# A helical minibinder for glycine cleavage system H protein

The binder covered a patch of strands, loops and a helix on bacterial glycine cleavage system H protein, where exposed valines and a tyrosine lie among acidic side chains. All structures and effects on binding described here were computed rather than measured.

Target sequence: MKIIEGLKYSNDHEWVKVDGNVATIGITDYAQHSLGDIVYVELPELDAKIEKDEAFGTVESVKAASDVYLPVSGTVIKVNEALVDEPELLNADAFENWMICIEMDNQEELDELLNAADYEKICND

Starting binder: GRSREESEEQLEEITEQYFELRRMEREYRRDRSEELLERLRRELRRAIREFEERYPDPDEQPRYLLNRMKEILEELEQ

The binder approached with helices 1 and 3. Its Leu11, Gln61, Tyr64 and Leu65 surrounded target Val62, while its Tyr18, Arg22 and Arg68 converged on target Glu60.

## 1. Positions 23, 26 and 74

The first design changed binder arginine 23 to lysine, arginine 26 to histidine and glutamate 74 to arginine. On helix 1, Arg23 had grazed target Tyr40 and Arg26 had hydrogen-bonded to it; Glu74, on helix 3, had no lasting contact.

Predicted binding improved, and this became the working design. Lys23 formed a salt bridge with target Asp85, His26 brushed target Tyr40 and Glu42, and binder Phe19 gained packing against that tyrosine. The new charge pair plausibly helped, though no substitution was isolated.

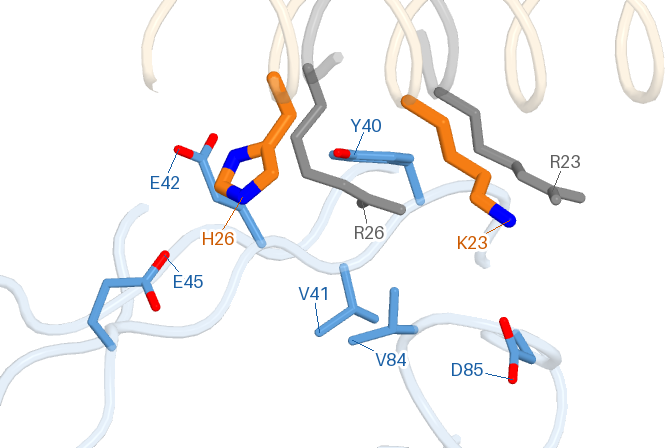
Arginine 26 to histidine and arginine 23 to lysine, old side chains gray and new orange, with target residues including Tyr40, Glu42 and Asp85 in blue. Dashes in these pictures mark polar contacts in a single prediction; the text counts only contacts that most of the models share.

## 2. Positions 19, 26 and 61

Next came phenylalanine 19 to serine, histidine 26 to glutamine and glutamine 61 to glutamate. Phe19 had covered target Tyr40, Val84, Asp85 and Pro87, His26 had skimmed target Tyr40 and Glu42, and Gln61 had rested on target Val62.

Predicted affinity decreased. Ser19 only grazed target Val39 and Tyr40. Gln26 hydrogen-bonded to that tyrosine, Glu61 kept the existing contact, and binder Lys23 reached target Val84. Serine may have surrendered the ring's packing without supplying a replacement interaction.

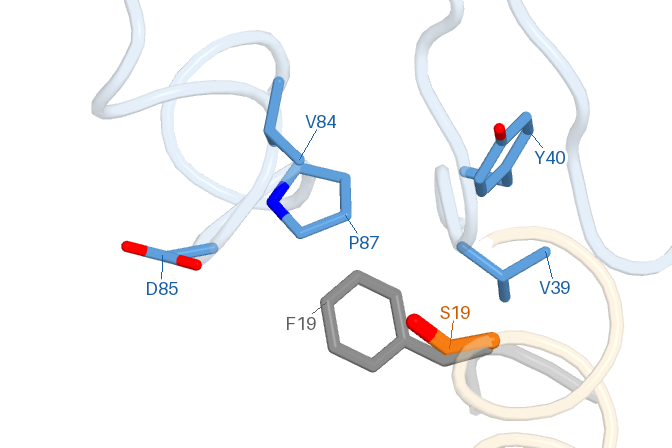
Phenylalanine 19 to serine, with target Val39, Tyr40, Val84, Asp85 and Pro87.

## 3. Positions 4 and 25

Arginine 4 to proline and glutamate 25 to histidine altered helix 1 residues that had no consistent target partner. Predicted binding was greatly reduced, and the binder could not be placed reliably. The contacts did not explain this, although proline may have disturbed the helix.

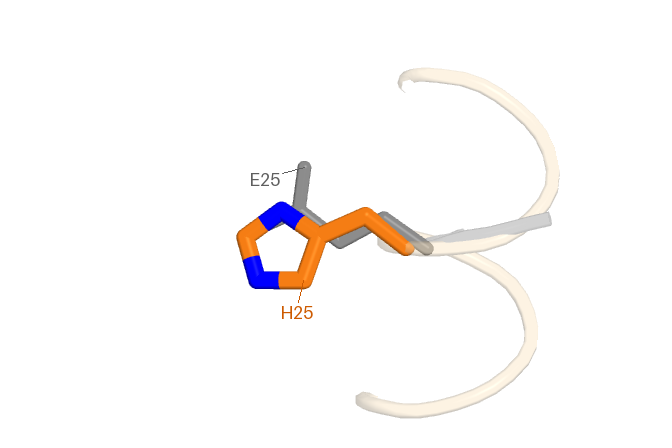
Glutamate 25 to histidine, overlaid on the working design's pose, with no target residue nearby.

## 4. Positions 34, 43 and 61

Glutamate 34 to proline and glutamate 43 to aspartate, both outside the interface on helix 2, accompanied glutamine 61 to glutamate, against target Val62. Predicted binding was essentially unchanged, and the substitutions were not kept. Glu61 preserved the packing, probably because it resembles glutamine in shape, and the other two stayed clear of the target.

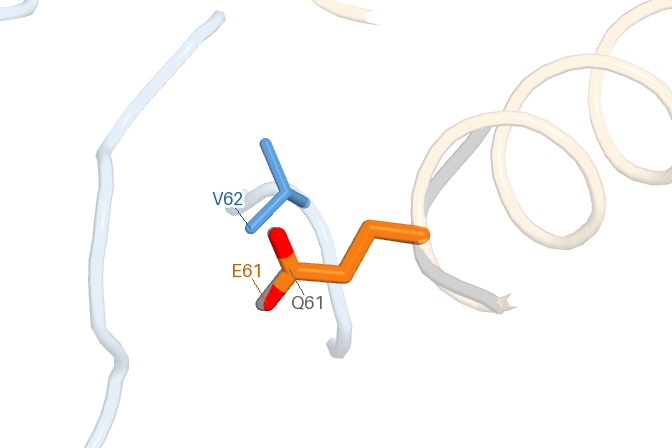
Glutamine 61 to glutamate beside target Val62.

## 5. Positions 19, 22 and 26

This design combined phenylalanine 19 to alanine, arginine 22 to tyrosine and histidine 26 to glutamate. Arg22 had formed salt bridges with target Glu42 and Glu60, plus packing and a backbone hydrogen bond with target Tyr40, which Phe19 and His26 also touched.

Predicted affinity fell sharply, leaving no trustworthy model of the complex. Removing a positive charge and adding a negative one probably suited this acidic surface poorly.

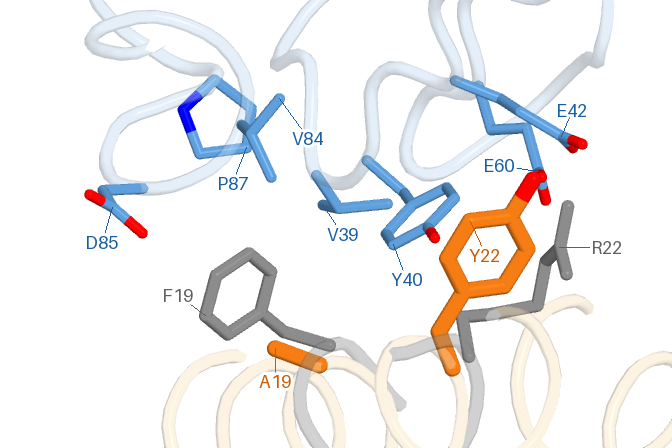
Arginine 22 to tyrosine and phenylalanine 19 to alanine, overlaid on the working design's pose near target Tyr40, Glu42, Glu60 and Pro87.

## 6. Positions 11, 22 and 68

The substitutions were leucine 11 to tyrosine, arginine 22 to isoleucine and arginine 68 to histidine. Leu11 had lain against target Val62, and both arginines had paired with target Glu60.

The combination was predicted to weaken binding severely, and the binder's placement became uncertain. Loss of the salt bridges was a likely cause, though the larger tyrosine could also have crowded the valine.

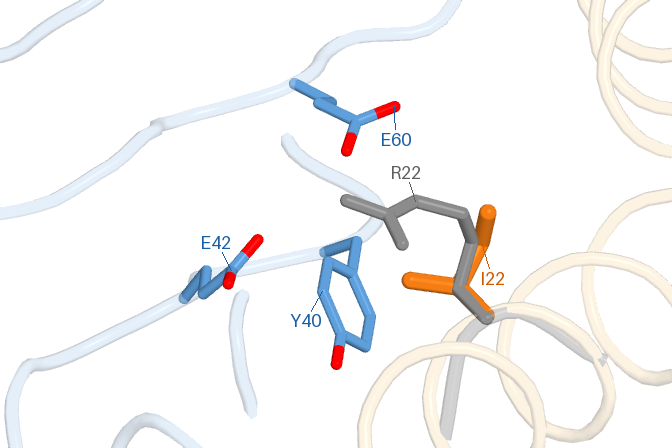
Arginine 22 to isoleucine, overlaid on the working design's pose near target Tyr40, Glu42 and Glu60.

## 7. Positions 15, 43 and 61

Threonine 15 to alanine joined glutamate 43 to aspartate and glutamine 61 to glutamate. Thr15, on helix 1, had contacted target Val39, Gln61 had contacted target Val62, and Glu43 had no regular partner.

Predicted affinity increased, making this the working design. Ala15 touched target Val39 only lightly, Glu61 kept its packing, and binder His26 settled against target Glu42. The other two substitutions had appeared in the neutral design 4, so small, helix-favoring alanine was the likeliest contributor, though that design's proline clouded the comparison.

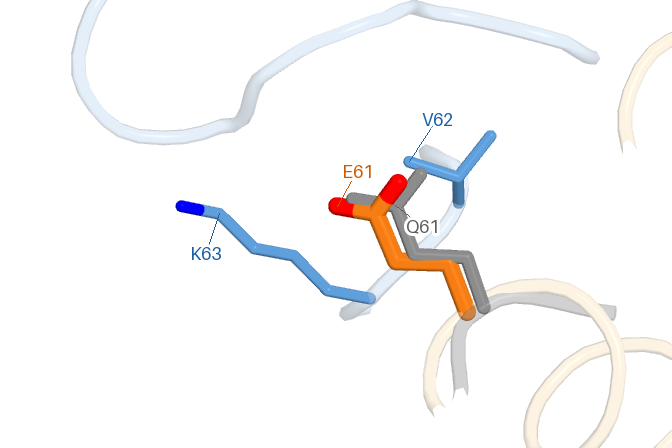
Glutamine 61 to glutamate, with target Val62 and Lys63.

## 8. Positions 18, 22 and 65

This design changed tyrosine 18 to valine, arginine 22 to valine and leucine 65 to valine. Tyr18 had leaned on target Val39 and hydrogen-bonded to target Glu60, Arg22 had bridged target Glu42 and Glu60, and Leu65 had met target Val62.

Predicted binding dropped steeply, with no dependable arrangement of the two proteins. Valine, short and nonpolar, presumably could replace neither the reach nor the polar bonds.

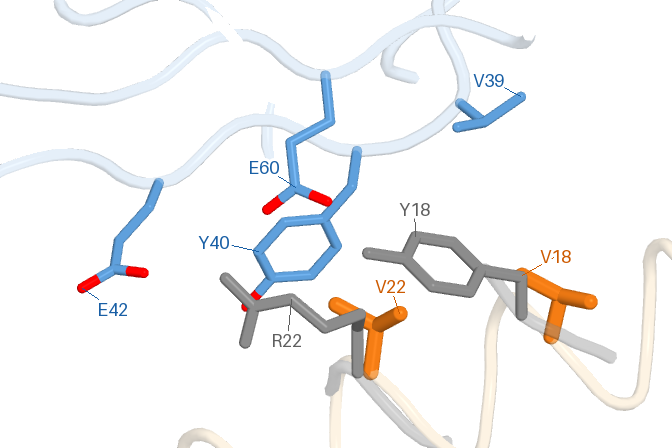
Arginine 22 to valine and tyrosine 18 to valine, overlaid on the working design's pose near target Val39, Tyr40, Glu42 and Glu60.

## 9. Positions 18, 26 and 30

Helix 1 received tyrosine 18 to asparagine, histidine 26 to arginine and arginine 30 to lysine. Tyr18 had engaged target Val39 and Glu60, His26 had touched target Glu42, and Arg30 had formed a salt bridge with target Glu45.

A large decrease in predicted affinity followed, and the binding mode was unresolved. Losing the tyrosine was the main suspect, since lysine conserved the charge and the starting binder had accommodated Arg26.

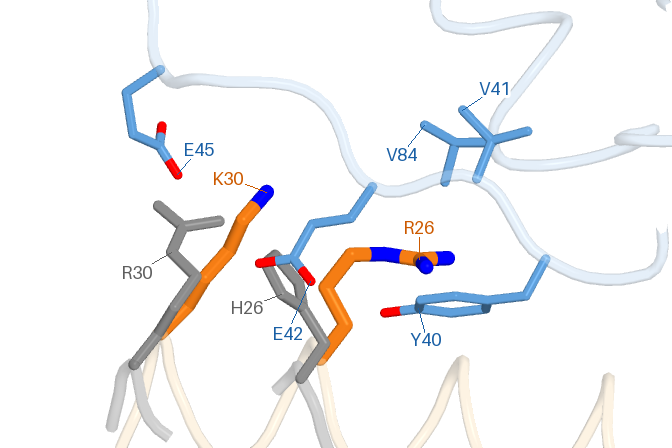
Histidine 26 to arginine and arginine 30 to lysine, near target Tyr40, Glu42 and Glu45.

## 10. Positions 15 and 64

Alanine 15 to leucine was paired with tyrosine 64 to threonine. Ala15 had brushed target Val39, while Tyr64 had stretched from helix 3 across target Val62, Lys63 and Ala64.

Predicted binding was reduced. Leu15 reached target Val39 and Val62, but Thr64 scarcely met the latter, and binder Leu11 and Tyr18 lost their valine contacts. Binder His26 and Arg30 now engaged target Glu81, suggesting that the redistributed bulk had shifted the binder.

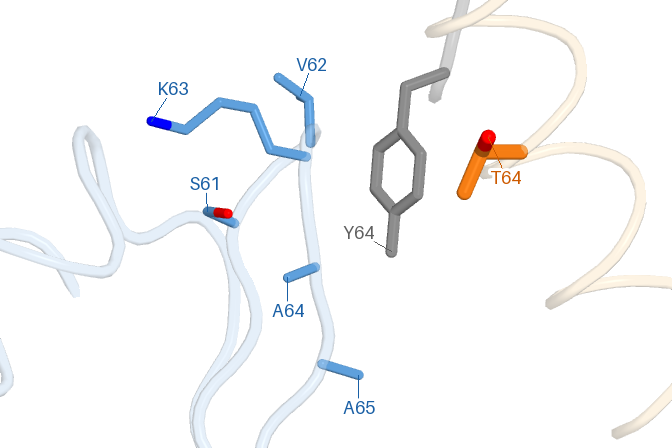
Tyrosine 64 to threonine, with target Val62, Lys63 and Ala64.

## 11. Positions 16 and 19

Glutamate 16 to lysine came with phenylalanine 19 to asparagine, both on helix 1. Glu16 had lacked a stable contact, and Phe19 had rested on target Val84, Asp85 and Pro87.

The pair was predicted to strengthen binding and entered the working design. Asn19 hydrogen-bonded to the backbone of target Val39. Binder Lys23 gained packing with target Tyr40 and Val84, as did binder Leu65 with target Val39. These gains may have outweighed the lost ring, while Lys16, still without a partner, may have complemented the target's negative charge.

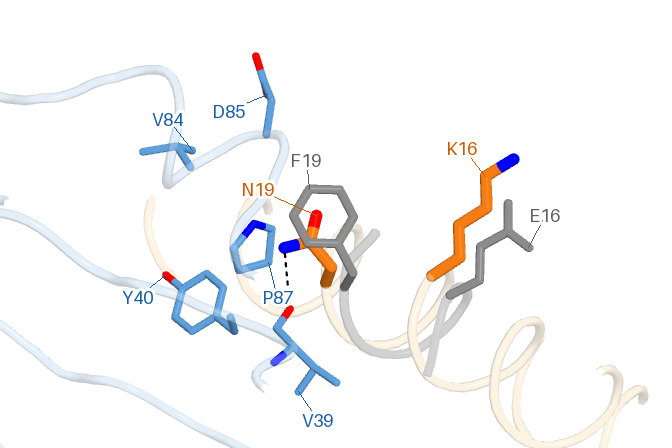
Phenylalanine 19 to asparagine and glutamate 16 to lysine, with target Val39, Tyr40, Val84 and Asp85.

## 12. Positions 10, 14 and 51

Glutamine 10 to methionine and isoleucine 14 to valine on helix 1, with phenylalanine 51 to leucine on helix 2, replaced residues outside the interface. Predicted affinity decreased. The replacements also stayed off the target, yet binder His26, Glu61 and Leu65 each lost packing, perhaps because the helices fitted together differently.

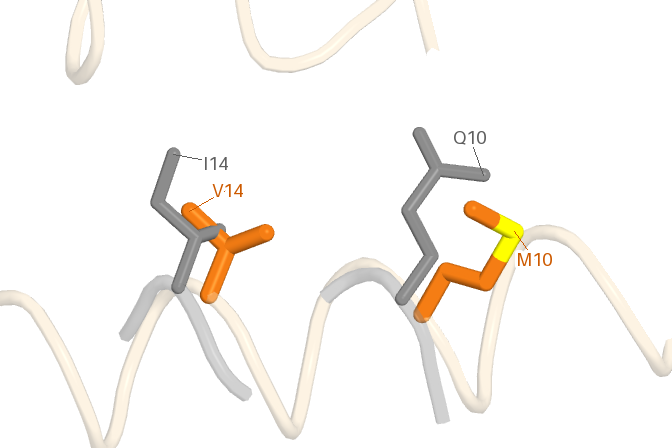
Glutamine 10 to methionine and isoleucine 14 to valine, with no target residue close enough to show.

## 13. Positions 34, 35 and 51

Helix 2 received glutamate 34 to proline, glutamate 35 to alanine and phenylalanine 51 to leucine, none at a regular contact site. Predicted binding was reduced. Binder Tyr64 gained a hydrogen bond to target Glu60, but binder Lys23, His26 and Glu61 lost packing. Since design 12 shared the leucine, Phe51 may have supported the fold.

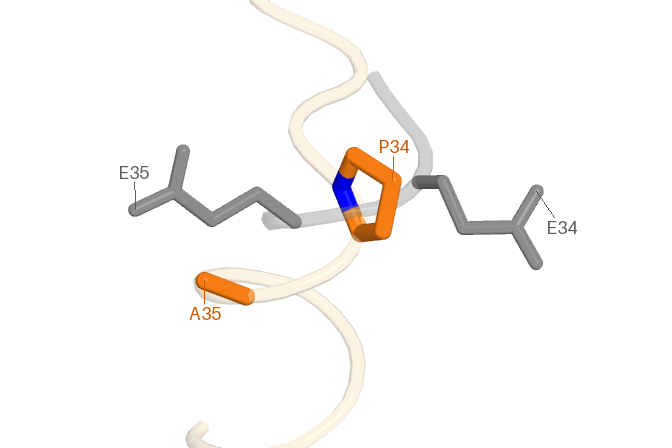
Glutamate 34 to proline and glutamate 35 to alanine, with no target residue nearby.

## 14. Positions 26, 34 and 61

This design combined histidine 26 to phenylalanine, glutamate 34 to arginine and glutamate 61 to aspartate. His26 had met target Glu42, Glu34 had no partner, and Glu61 had touched target Val62 near the like-charged target Asp37.

Predicted affinity decreased markedly. Phe26 kept the existing contact and binder Tyr64 hydrogen-bonded to target Glu60, but Asp61 disengaged and binder Leu65 left target Val39. Aspartate may have been too short, and phenylalanine a poor neighbor for a carboxylate.

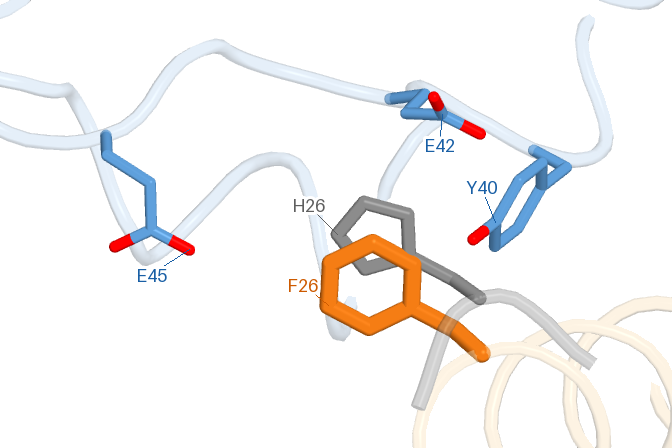
Histidine 26 to phenylalanine, with target Tyr40, Glu42 and Glu45.

## 15. Positions 19 and 64

Asparagine 19 to phenylalanine accompanied tyrosine 64 to methionine. Asn19 had bonded to the backbone of target Val39, and Tyr64 had spanned target Val62 through Ala64.

Predicted binding was much reduced. Phe19 contacted target Asp85 and Pro87, Met64 reached only target Lys63, and binder Lys23 lost its packing. The missing hydrogen bond and the smaller footprint at position 64 could both have contributed.

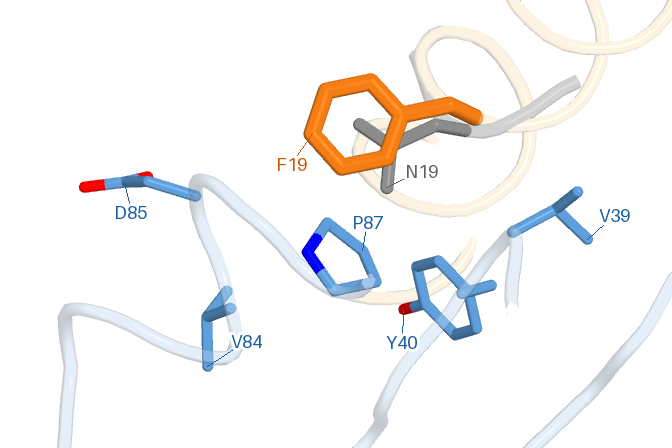
Asparagine 19 to phenylalanine, near target Val39, Asp85 and Pro87.

## 16. Positions 15, 19 and 64

The substitutions were alanine 15 to leucine, asparagine 19 to glutamate and tyrosine 64 to leucine. Ala15 and Asn19 had engaged target Val39, and Tyr64 had covered target Val62 through Ala64.

Together they were predicted to weaken binding greatly. Leu15 still met target Val39, but Glu19 and Leu64 made only glancing contacts. Binder Leu11 and Tyr18 lost packing while binder His26 reached target Glu81, suggesting a shift like that in design 10.

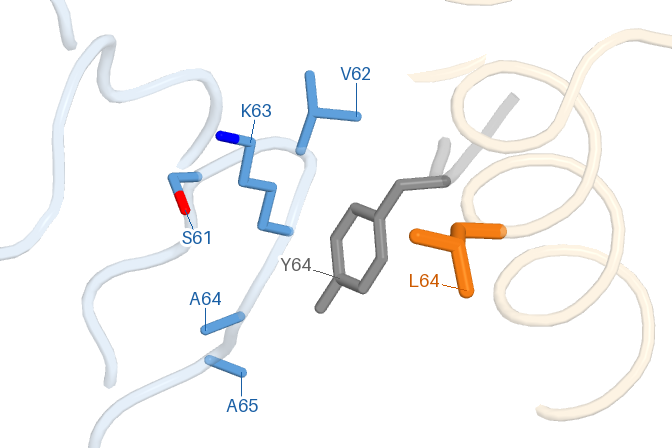
Tyrosine 64 to leucine, with target Val62, Lys63 and Ala64.

## What the predictions favored

Design 11 was the best overall, with a confidently modelled interface and predicted binding far better than at the start. It carried the substitutions from designs 1, 7 and 11.

Final binder: GRSREESEEQLEEIAKQYNELRKMEHEYRRDRSEELLERLRRDLRRAIREFEERYPDPDEEPRYLLNRMKEILRELEQ

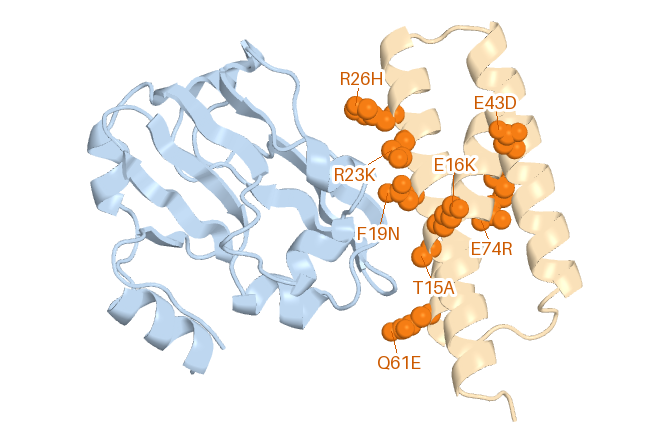
The final complex, with the target pale blue, the binder pale orange and side chains that differ from the start as orange spheres.

Because substitutions came in groups, preferences at single positions remained inferences. The predictions favored positive side chains facing the target's acids: binder Arg22 at Glu42 and Glu60, Arg68 at Glu60, Lys23 at Asp85, and Arg30 at Glu45. They also favored tyrosine at binder position 18, for packing and a hydrogen bond to target Glu60, and at 64, to cover target Val62 through Ala64.

Around target Val39 and Val62, the preferred binder had leucines at 11 and 65, a small residue at 15, a backbone-bonding asparagine at 19 and a side chain of glutamate's length at 61. Histidine at 26 sat against target Glu42. The predictions argued against replacing binder Arg22 or either interface tyrosine, enlarging Ala15, or shrinking Glu61 or Phe51: every design that did so had lower predicted affinity.